# Side-chain choices in a minibinder against a bacterial ATP-binding protein

The surface covered by this 65-residue minibinder, on a bacterial ATP-binding protein, combined aromatic side chains with a polar region of serines, acidic residues and exposed backbone groups.

Target sequence: MGKVFCSWSGGKDSTLALYYGLKKFTTIDYLFTMLSEDKIHSRAHGLPKHILEQQAKSLGLPLITKSSSWENYEKNFLKFLEEYAYSGIGIFGDIDLQAHLDWVKNVCSKKNVKVFEPLWQRKRKDIVKEFLLLGFKAKIISIKKELKNFLGRDLSLDLIEEFEKMGIDVCGENGEYHTFVYDGPIFKFPIKFKVKSTIEKSGKFILEIV

Starting binder: NVVLPEEEYEAIGEAGYDLYRESFEASAAFVAAKFRERGVDVESEAIKKKIKRLFFQFILRNMEN

In silico complex, binder last:
């Protein structure tokens, strides 16, 4: 009787993981995003809640949120698992960082939640190429300051080749960049948004979208 | 028994994660060494828990790009 949820960042990795989840499972019951204590931005990536809600609406899936500080994150995630996904399945977009997979499995096991990681140990370049070739559209919304000229650009095969020639991880898994997905094959409509400003924070440039 | 500002703990934690994001043990060793250089008592259980929390915080911040 367990529910199926997908961890939802709004970026390319969560989106591709969801794509495979929709092929694997008859029903996906929820998207889940942890918000910061302000209750209006995602904890991990700073995306506005209303943007995440538009993504969920376009995907045709309910969005469940909880709010947390970093200190209480695991506790509040366990509360989500207990309330919404006990003995269920969680879909996550981890690729090849063992510590990320270990955390996910450890926390989910405390509520008898099985983990589906469709991207695990796939080649980083193959992941981003497949994402683009499937027709997903994503914008770089956060990037290391030394790469600021790429902020606000859409991912493309040409951009990925540029990153590779520069010796930059094409998937952004070394913290180079984060993405916002606004259209693609599982979206019923493209997400409308506006760029409000550019913020510099903690060695990164961030595109504030509304 | 020095106590640092929280933002300084976080900056050191981030540096450890960035260098050793695949290995908690390596990141923790780096962070503990940096805390010790600053006079922090890295043998205390409170500091050991903080080092673990910092690594976990940066895991979550960097998941699912």
């Amino acid at each position: 009787m367990g529910k199926v949820f997908c961890s939802w960042s709004g970026g390319k990795d969560s989106t591709l993981a969801l794509y495979y989840g929709l092929k694997k499972f008859t029903t996906i019951d929820y998207l889940f995003t942890m918000l910061s204590e302000d209750k209006i931005h995602s904890r991990a990536h700073g995306l506005p809640k209303h943007i995440l809600e538009q993504q969920a609406k376009s995907l045709g899936l309910p969005l469940i949120t909880k709010s947390s500080s970093w200190e209480n994150y695991e506790k509040n995630f366990l509360k989500f698992l207990e309330e919404y996904a006990y003995s269920g399945i969680g879909i996550f977009g981890d690729i090849d960082l063992q510590a990320h997979l270990d955390w996910v499995k450890n926390v989910c096991s405390k509520k008898n939640v099985k983990v589906f990681e469709p991207l695990w140990q796939r080649k980083r370049k193959d992941i981003v190429k497949e994402f683009l070739l499937l027709g997903f559209k994503a914008k770089i919304i956060s990037i290391k300051k030394e790469l600021k000229n790429f902020l606000g650009r859409d991912l493309s095969l040409d951009l990925i080749e540029e990153f590779e020639k520069m010796g930059i991880d094409v998937c952004g898994e070394n913290g180079e960049y984060h993405t916002f997905v606004y259209d693609g094959p599982i979206f019923k409509f493209p997400i409308k948004f506006k760029v409000k400003s550019t913020i510099e924070k903690s060695g990164k440039f961030i595109l504030e979208i509304v | 028994n020095v106590v640092l500002p929280e933002e300084e703990y976080e900056a050191i934690g981030e540096a450890g994660y960035d260098l050793y994001r695949e290995s908690f043990e390596a990141s923790a060793a780096f962070v503990a060494a940096k805390f010790r250089e600053r006079g922090v008592d890295v043998e205390s259980e409170a500091i050991k828990k903080k080092i673990k929390r910092l690594f976990f915080q940066f895991i979550l911040r960097n998941m699912e790009n």

At the start, the binder's third helix lay against the target's Trp70, Tyr73, Ala99, His100 and Trp103, while its C-terminal tail reached the polar region. All structures and binding effects here were computed, and confirming them would take experiments. Each trial was compared with the template, meaning the best design up to that point. Substitutions always refer to the binder.

## Trial 1: Arg61→Glu and Asn65→Leu

Arg61→Glu with Asn65→Leu scored far below the template. Arg61 had rested against the target's Trp70, and Asn65 had hydrogen-bonded to its Lys12, Asp13, Gly172, His178 and Thr179, partly through backbone atoms. The variant could not be placed reliably. Losing the polar terminal side chain may have disrupted that network, although the charge reversal could also have mattered.

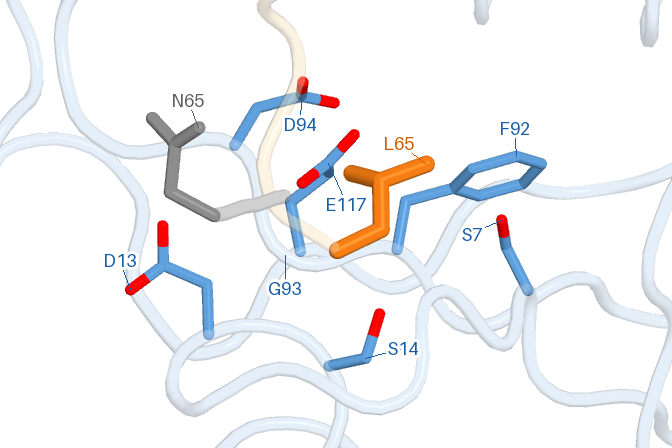
Asn65→Leu overlaid on the earlier pose near target Ser7, Asp13 and Asp94, with the old side chain gray, the new one orange and target residues blue. Throughout, dashed lines are the polar contacts of just the one model drawn; the text counts only contacts that most of the models share.

## Trial 2: Gln57→Ser and Met63→Phe

Combining Gln57→Ser and Met63→Phe was predicted to diminish binding. Gln57 had touched the target's Trp70, while Met63 had lain against target His100 and made a backbone hydrogen bond to His45. No dependable pose emerged, so it remained conjecture whether serine was too short or phenylalanine too rigid.

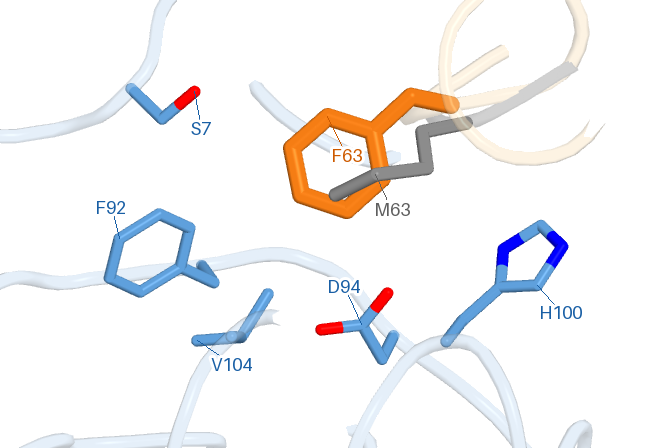
Met63→Phe near the target's Phe92, His100 and Val104.

## Trial 3: Glu22→Asn and Leu60→Ile

The variant carrying Glu22→Asn and Leu60→Ile scored above the template. Asn22 kept glutamate's contact with target Leu97 and added a hydrogen bond to the Gln98 backbone; an amide, unlike a carboxylate, can donate such bonds. Ile60 retained leucine's contacts with target Trp70, Tyr73 and Trp103 and also reached Ala44. Either change could have helped, and both were carried forward.

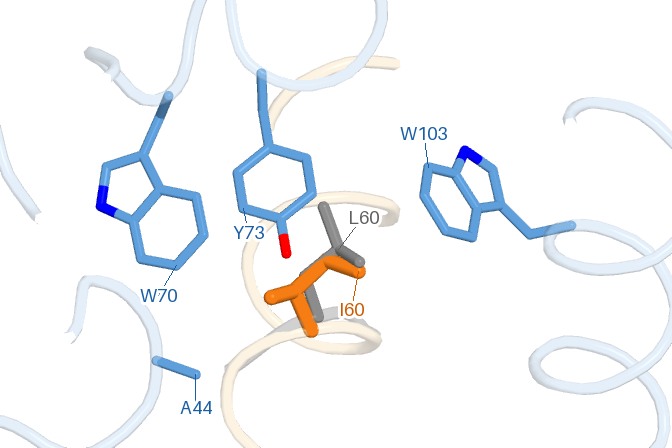
Leu60→Ile among the target's Ala44, Trp70, Tyr73 and Trp103.

## Trial 4: Phe55→Trp and Asn65→Leu

Together, Phe55→Trp and Asn65→Leu were predicted to diminish binding sharply. Phe55 had contacted the target's Ala99, and Asn65 had held its network of hydrogen bonds, but the variant's placement was uncertain. Leu65 had now accompanied two large losses, which cast suspicion on it without isolating its effect.

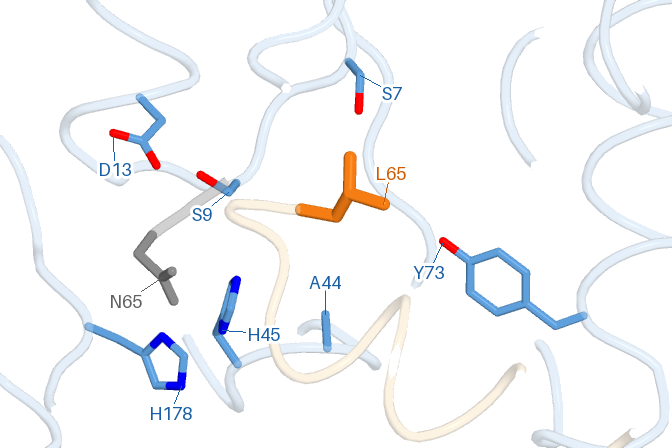
Asn65→Leu overlaid on the earlier pose near target Ser9, Asp13, His45 and His178.

## Trial 5: Gln57→Tyr and Ile60→Thr

With Gln57→Tyr and Ile60→Thr, the design scored far below the template. Both original residues had met the target's Trp70, and Ile60 had also touched its Ala44, Tyr73 and Trp103. The variant had no trustworthy pose. Smaller, more polar threonine plausibly suited this aromatic patch poorly, though tyrosine's bulk may have contributed.

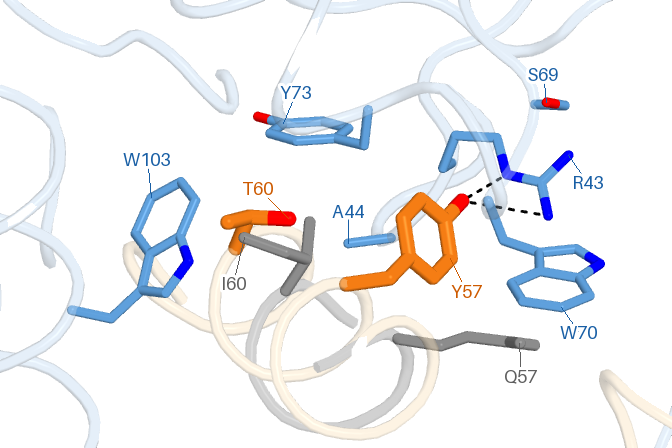
Ile60→Thr and Gln57→Tyr near target Ala44, Trp70, Tyr73 and Trp103.

## Trial 6: Tyr17→Val and Arg53→Leu

Tyr17→Val plus Arg53→Leu scored about level with the template, which was retained. Val17 lost tyrosine's hydrogen bond to target His100 and found no lasting partner, while Leu53 preserved arginine's contacts with target Trp70 and Glu71. Elsewhere, binder Asp18 gained a salt bridge to target Lys144 and the binder's Ile59 backbone bonded to His100, but Ile60 left target Ala44. The substitutions could have been individually neutral or mutually cancelling.

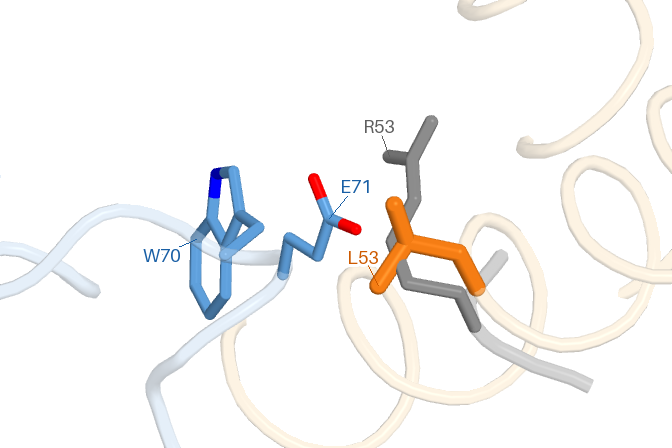
Arg53→Leu beside the target's Trp70 and Glu71.

## Trial 7: Phe56→Asn

The single substitution Phe56→Asn was predicted to diminish binding. Phenylalanine had lain against target Tyr73 and Trp103, whereas asparagine reached only Trp103. Other contacts shifted both ways: binder Ile59 and Met63 gained Trp103, for example, but Met63 lost its bond to target His45. A small amide apparently could not replace a broad nonpolar ring among aromatic neighbours.

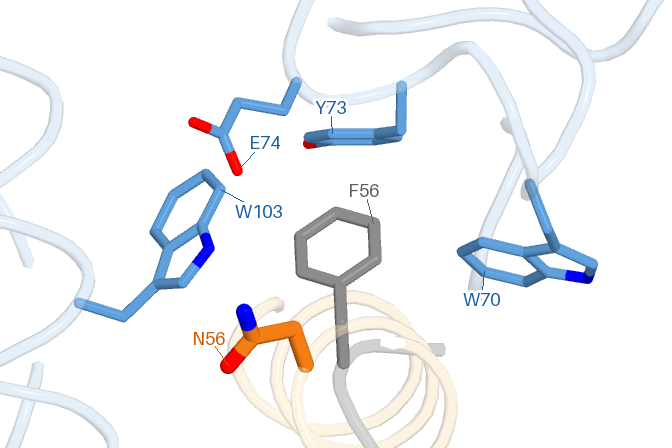
Phe56→Asn near target Trp70, Tyr73, Glu74 and Trp103.

## Trial 8: Arg53→Leu

On its own, Arg53→Leu was predicted to boost binding, and it entered the template. Leucine touched the same target residues as arginine, Trp70 and Glu71, while binder Asn22, Phe55 and Ile60 lost contact with target Leu97, Ala99 and Ala44, respectively. These contacts did not explain the gain, though a less flexible, nonpolar side chain may have suited the tryptophan. Comparison with trial 6 suggested that Tyr17→Val had cancelled this benefit.

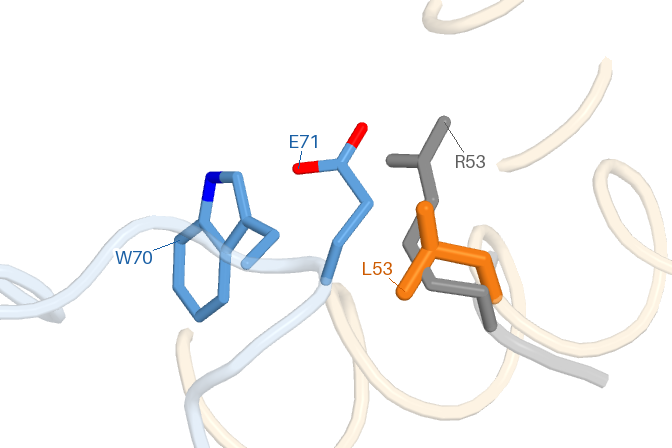
Arg53→Leu with target Trp70 and Glu71.

## Trial 9: Met63→Gln and Asn65→Tyr

Pairing Met63→Gln with Asn65→Tyr gave a design that scored below the template. Gln63 stayed against target His100 but lost the backbone bond to His45. Tyr65 leaned on target Gly172, Glu173 and His178 and made a backbone bond to Lys12, giving up asparagine's bonds to Asp13, Gly172, His178 and Thr179. Binder Tyr17 and Glu64 also lost hydrogen bonds. New contacts seemingly failed to compensate for the thinner polar network.

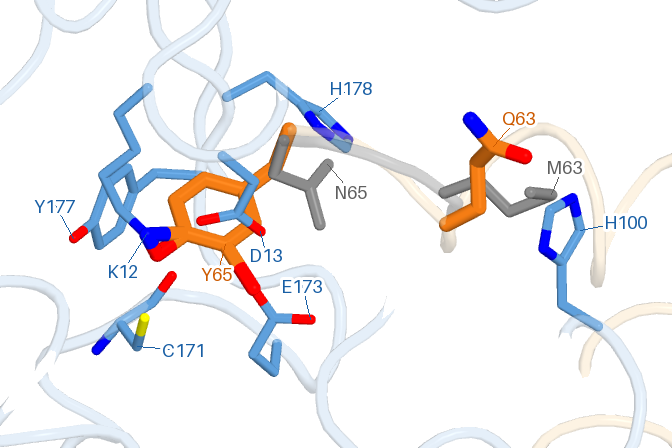
Asn65→Tyr and Met63→Gln near target Lys12, Asp13, His100, Glu173 and His178.

## Trial 10: Phe56→Gln and Met63→Val

Predicted binding diminished greatly with Phe56→Gln and Met63→Val. Gln56 only grazed target Glu74 and Trp103, where phenylalanine had engaged Tyr73 and Trp103. Val63 kept target His100 and added Val104 but lost the His45 bond, and binder Glu64 lost its bonds to target Ser14 and Gly93. Removing the ring probably hurt, as in trial 7, and valine may have distorted the tail.

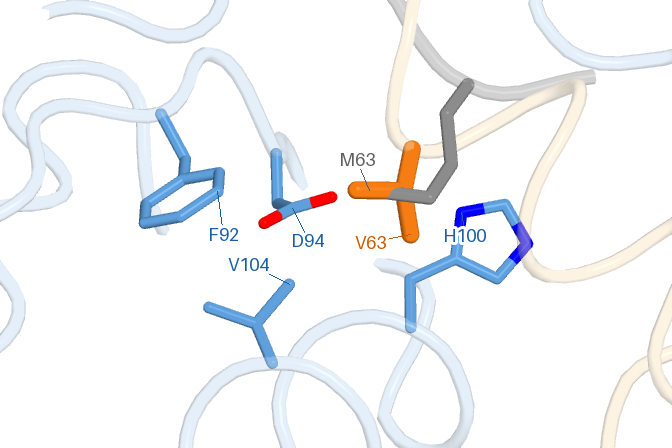
Met63→Val near target Phe92, Asp94, His100 and Val104.

## Trial 11: Ile59→Met and Glu64→Asp

Ile59→Met and Glu64→Asp left predicted binding essentially unchanged, and neither was kept. Met59 exchanged target Ala99 for Trp103 while retaining His100. The shorter Asp64 still bonded to target Ser9 and Gly93, but lost the hydrogen bonds to Ser7 and Ser14 and sat near the target's similarly charged Asp94. Better helix packing might have offset a poorer tail fit.

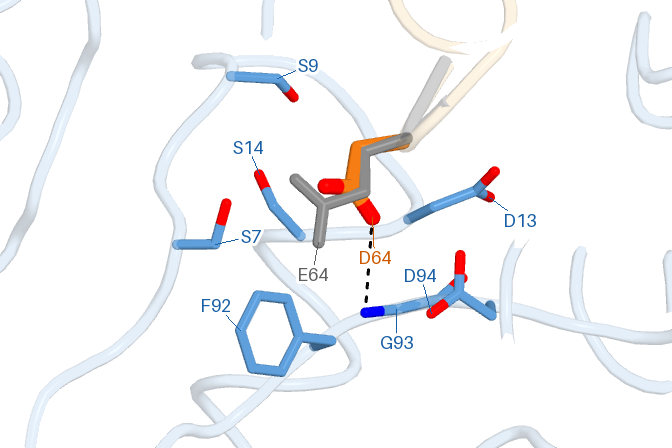
Glu64→Asp near target Ser7, Ser9, Ser14, Gly93 and Asp94.

## Trial 12: Asn22→Met and Gln57→Leu

The design with Asn22→Met and Gln57→Leu scored far below the template. Asn22 had hydrogen-bonded to the target backbone at Gln98 and Ala99, whereas Met22 made no persistent contact. Leu57 touched target Trp70, as glutamine had. The lost hydrogen bonds offered the likelier explanation, although the substitutions were not tested separately.

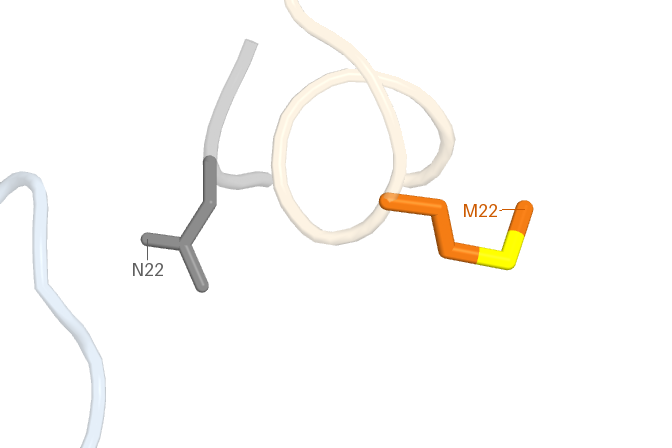
Asn22→Met, with the old binder overlaid on the new pose and no target residue near enough to draw.

## Trial 13: Arg61→Met

Arg61→Met scored on a par with the template and was not adopted. Methionine maintained arginine's contact with target Trp70 and added a hydrogen bond from its backbone to target His45. The positive charge therefore appeared dispensable, perhaps because either long side chain could lie against the indole ring.

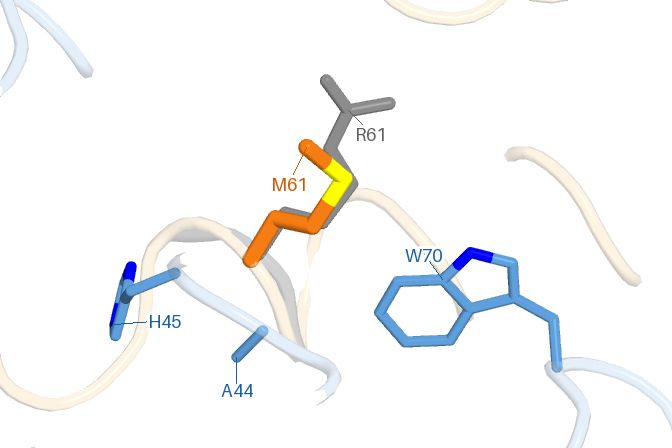
Arg61→Met beside target Ala44, His45 and Trp70.

## Trial 14: Phe55→Tyr and Ile59→Leu

Introducing Phe55→Tyr and Ile59→Leu was predicted to boost binding, and both joined the template. Tyr55 just brushed target Ala99, where Phe55 had no longer made steady contact. Leu59 kept isoleucine's target partners, Ala99 and His100, and added Trp103, while binder Arg61 gained target Ala44. Leucine's different branching may have filled the site better, but its share of the gain was not isolated.

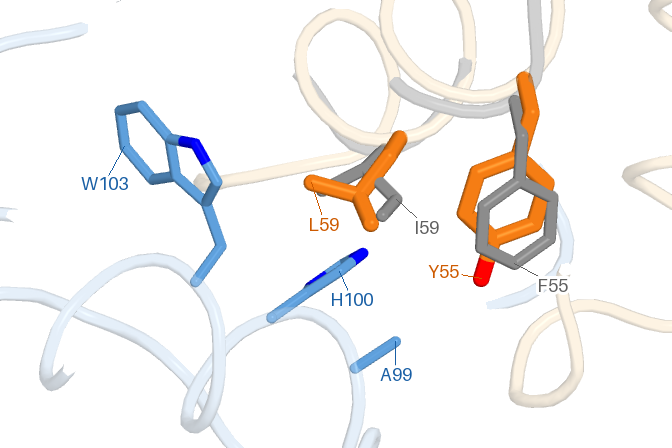
Ile59→Leu and Phe55→Tyr near target Ala99, His100 and Trp103.

## Trial 15: Tyr17→Ala and Arg21→Gln

Tyr17→Ala with Arg21→Gln scored below the template. Alanine lost tyrosine's hydrogen bond to target His100, although the binder's Leu59 backbone gained one. Gln21 touched target Leu97 and bonded to Asn174, but lacked arginine's bonds to the backbone of Glu173 and Asn174. A cost for removing Tyr17 fitted trials 6 and 8, and arginine's reach may also have mattered.

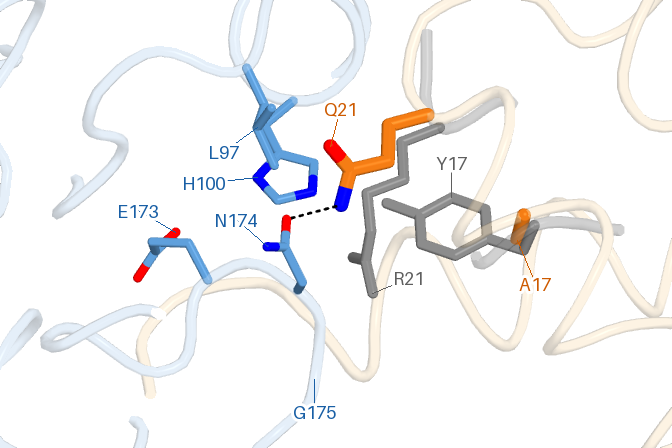
Arg21→Gln and Tyr17→Ala near target Leu97, His100, Glu173 and Asn174.

## The final design

The template from trial 14 ranked highest and scored far above the start, with a confidently predicted interface. It carried Glu22→Asn, Arg53→Leu, Phe55→Tyr, Ile59→Leu and Leu60→Ile.

Final binder: NVVLPEEEYEAIGEAGYDLYRNSFEASAAFVAAKFRERGVDVESEAIKKKIKLLYFQFLIRNMEN

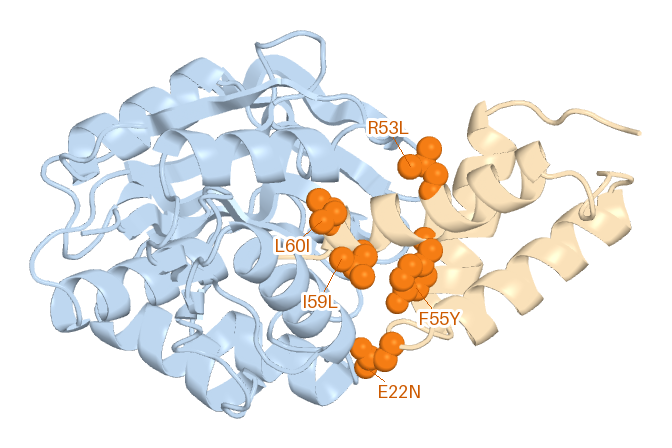
The final complex, with the target pale blue, the binder pale orange and side chains that differ from the start as orange spheres.

## What the predictions favored

Along the binder's third helix, the predictions favored nonpolar side chains facing the target's Trp70, Tyr73 and Trp103. Single substitutions supported leucine over arginine at 53 and phenylalanine over asparagine at 56. Support for Leu59, Ile60 and the peripheral Tyr55 came only from paired changes. Position 61 accepted arginine or methionine, while every variant replacing Gln57 scored lower, always alongside another substitution.

Elsewhere, the favored designs offered hydrogen-bonding groups: binder Tyr17 for target His100, and Arg21 and Asn22 for exposed target backbone. Their tails kept flexible Met63, acidic Glu64 and the small amide of Asn65, although aspartate at 64 was tolerated in one pairing.

With the caution that most evidence came from pairs, the predictions argued against polar replacements at binder positions 56 and 60, small side chains at 17, a hydrophobic residue at 22, ringed, branched or polar replacements for Met63, and bulky residues at 65.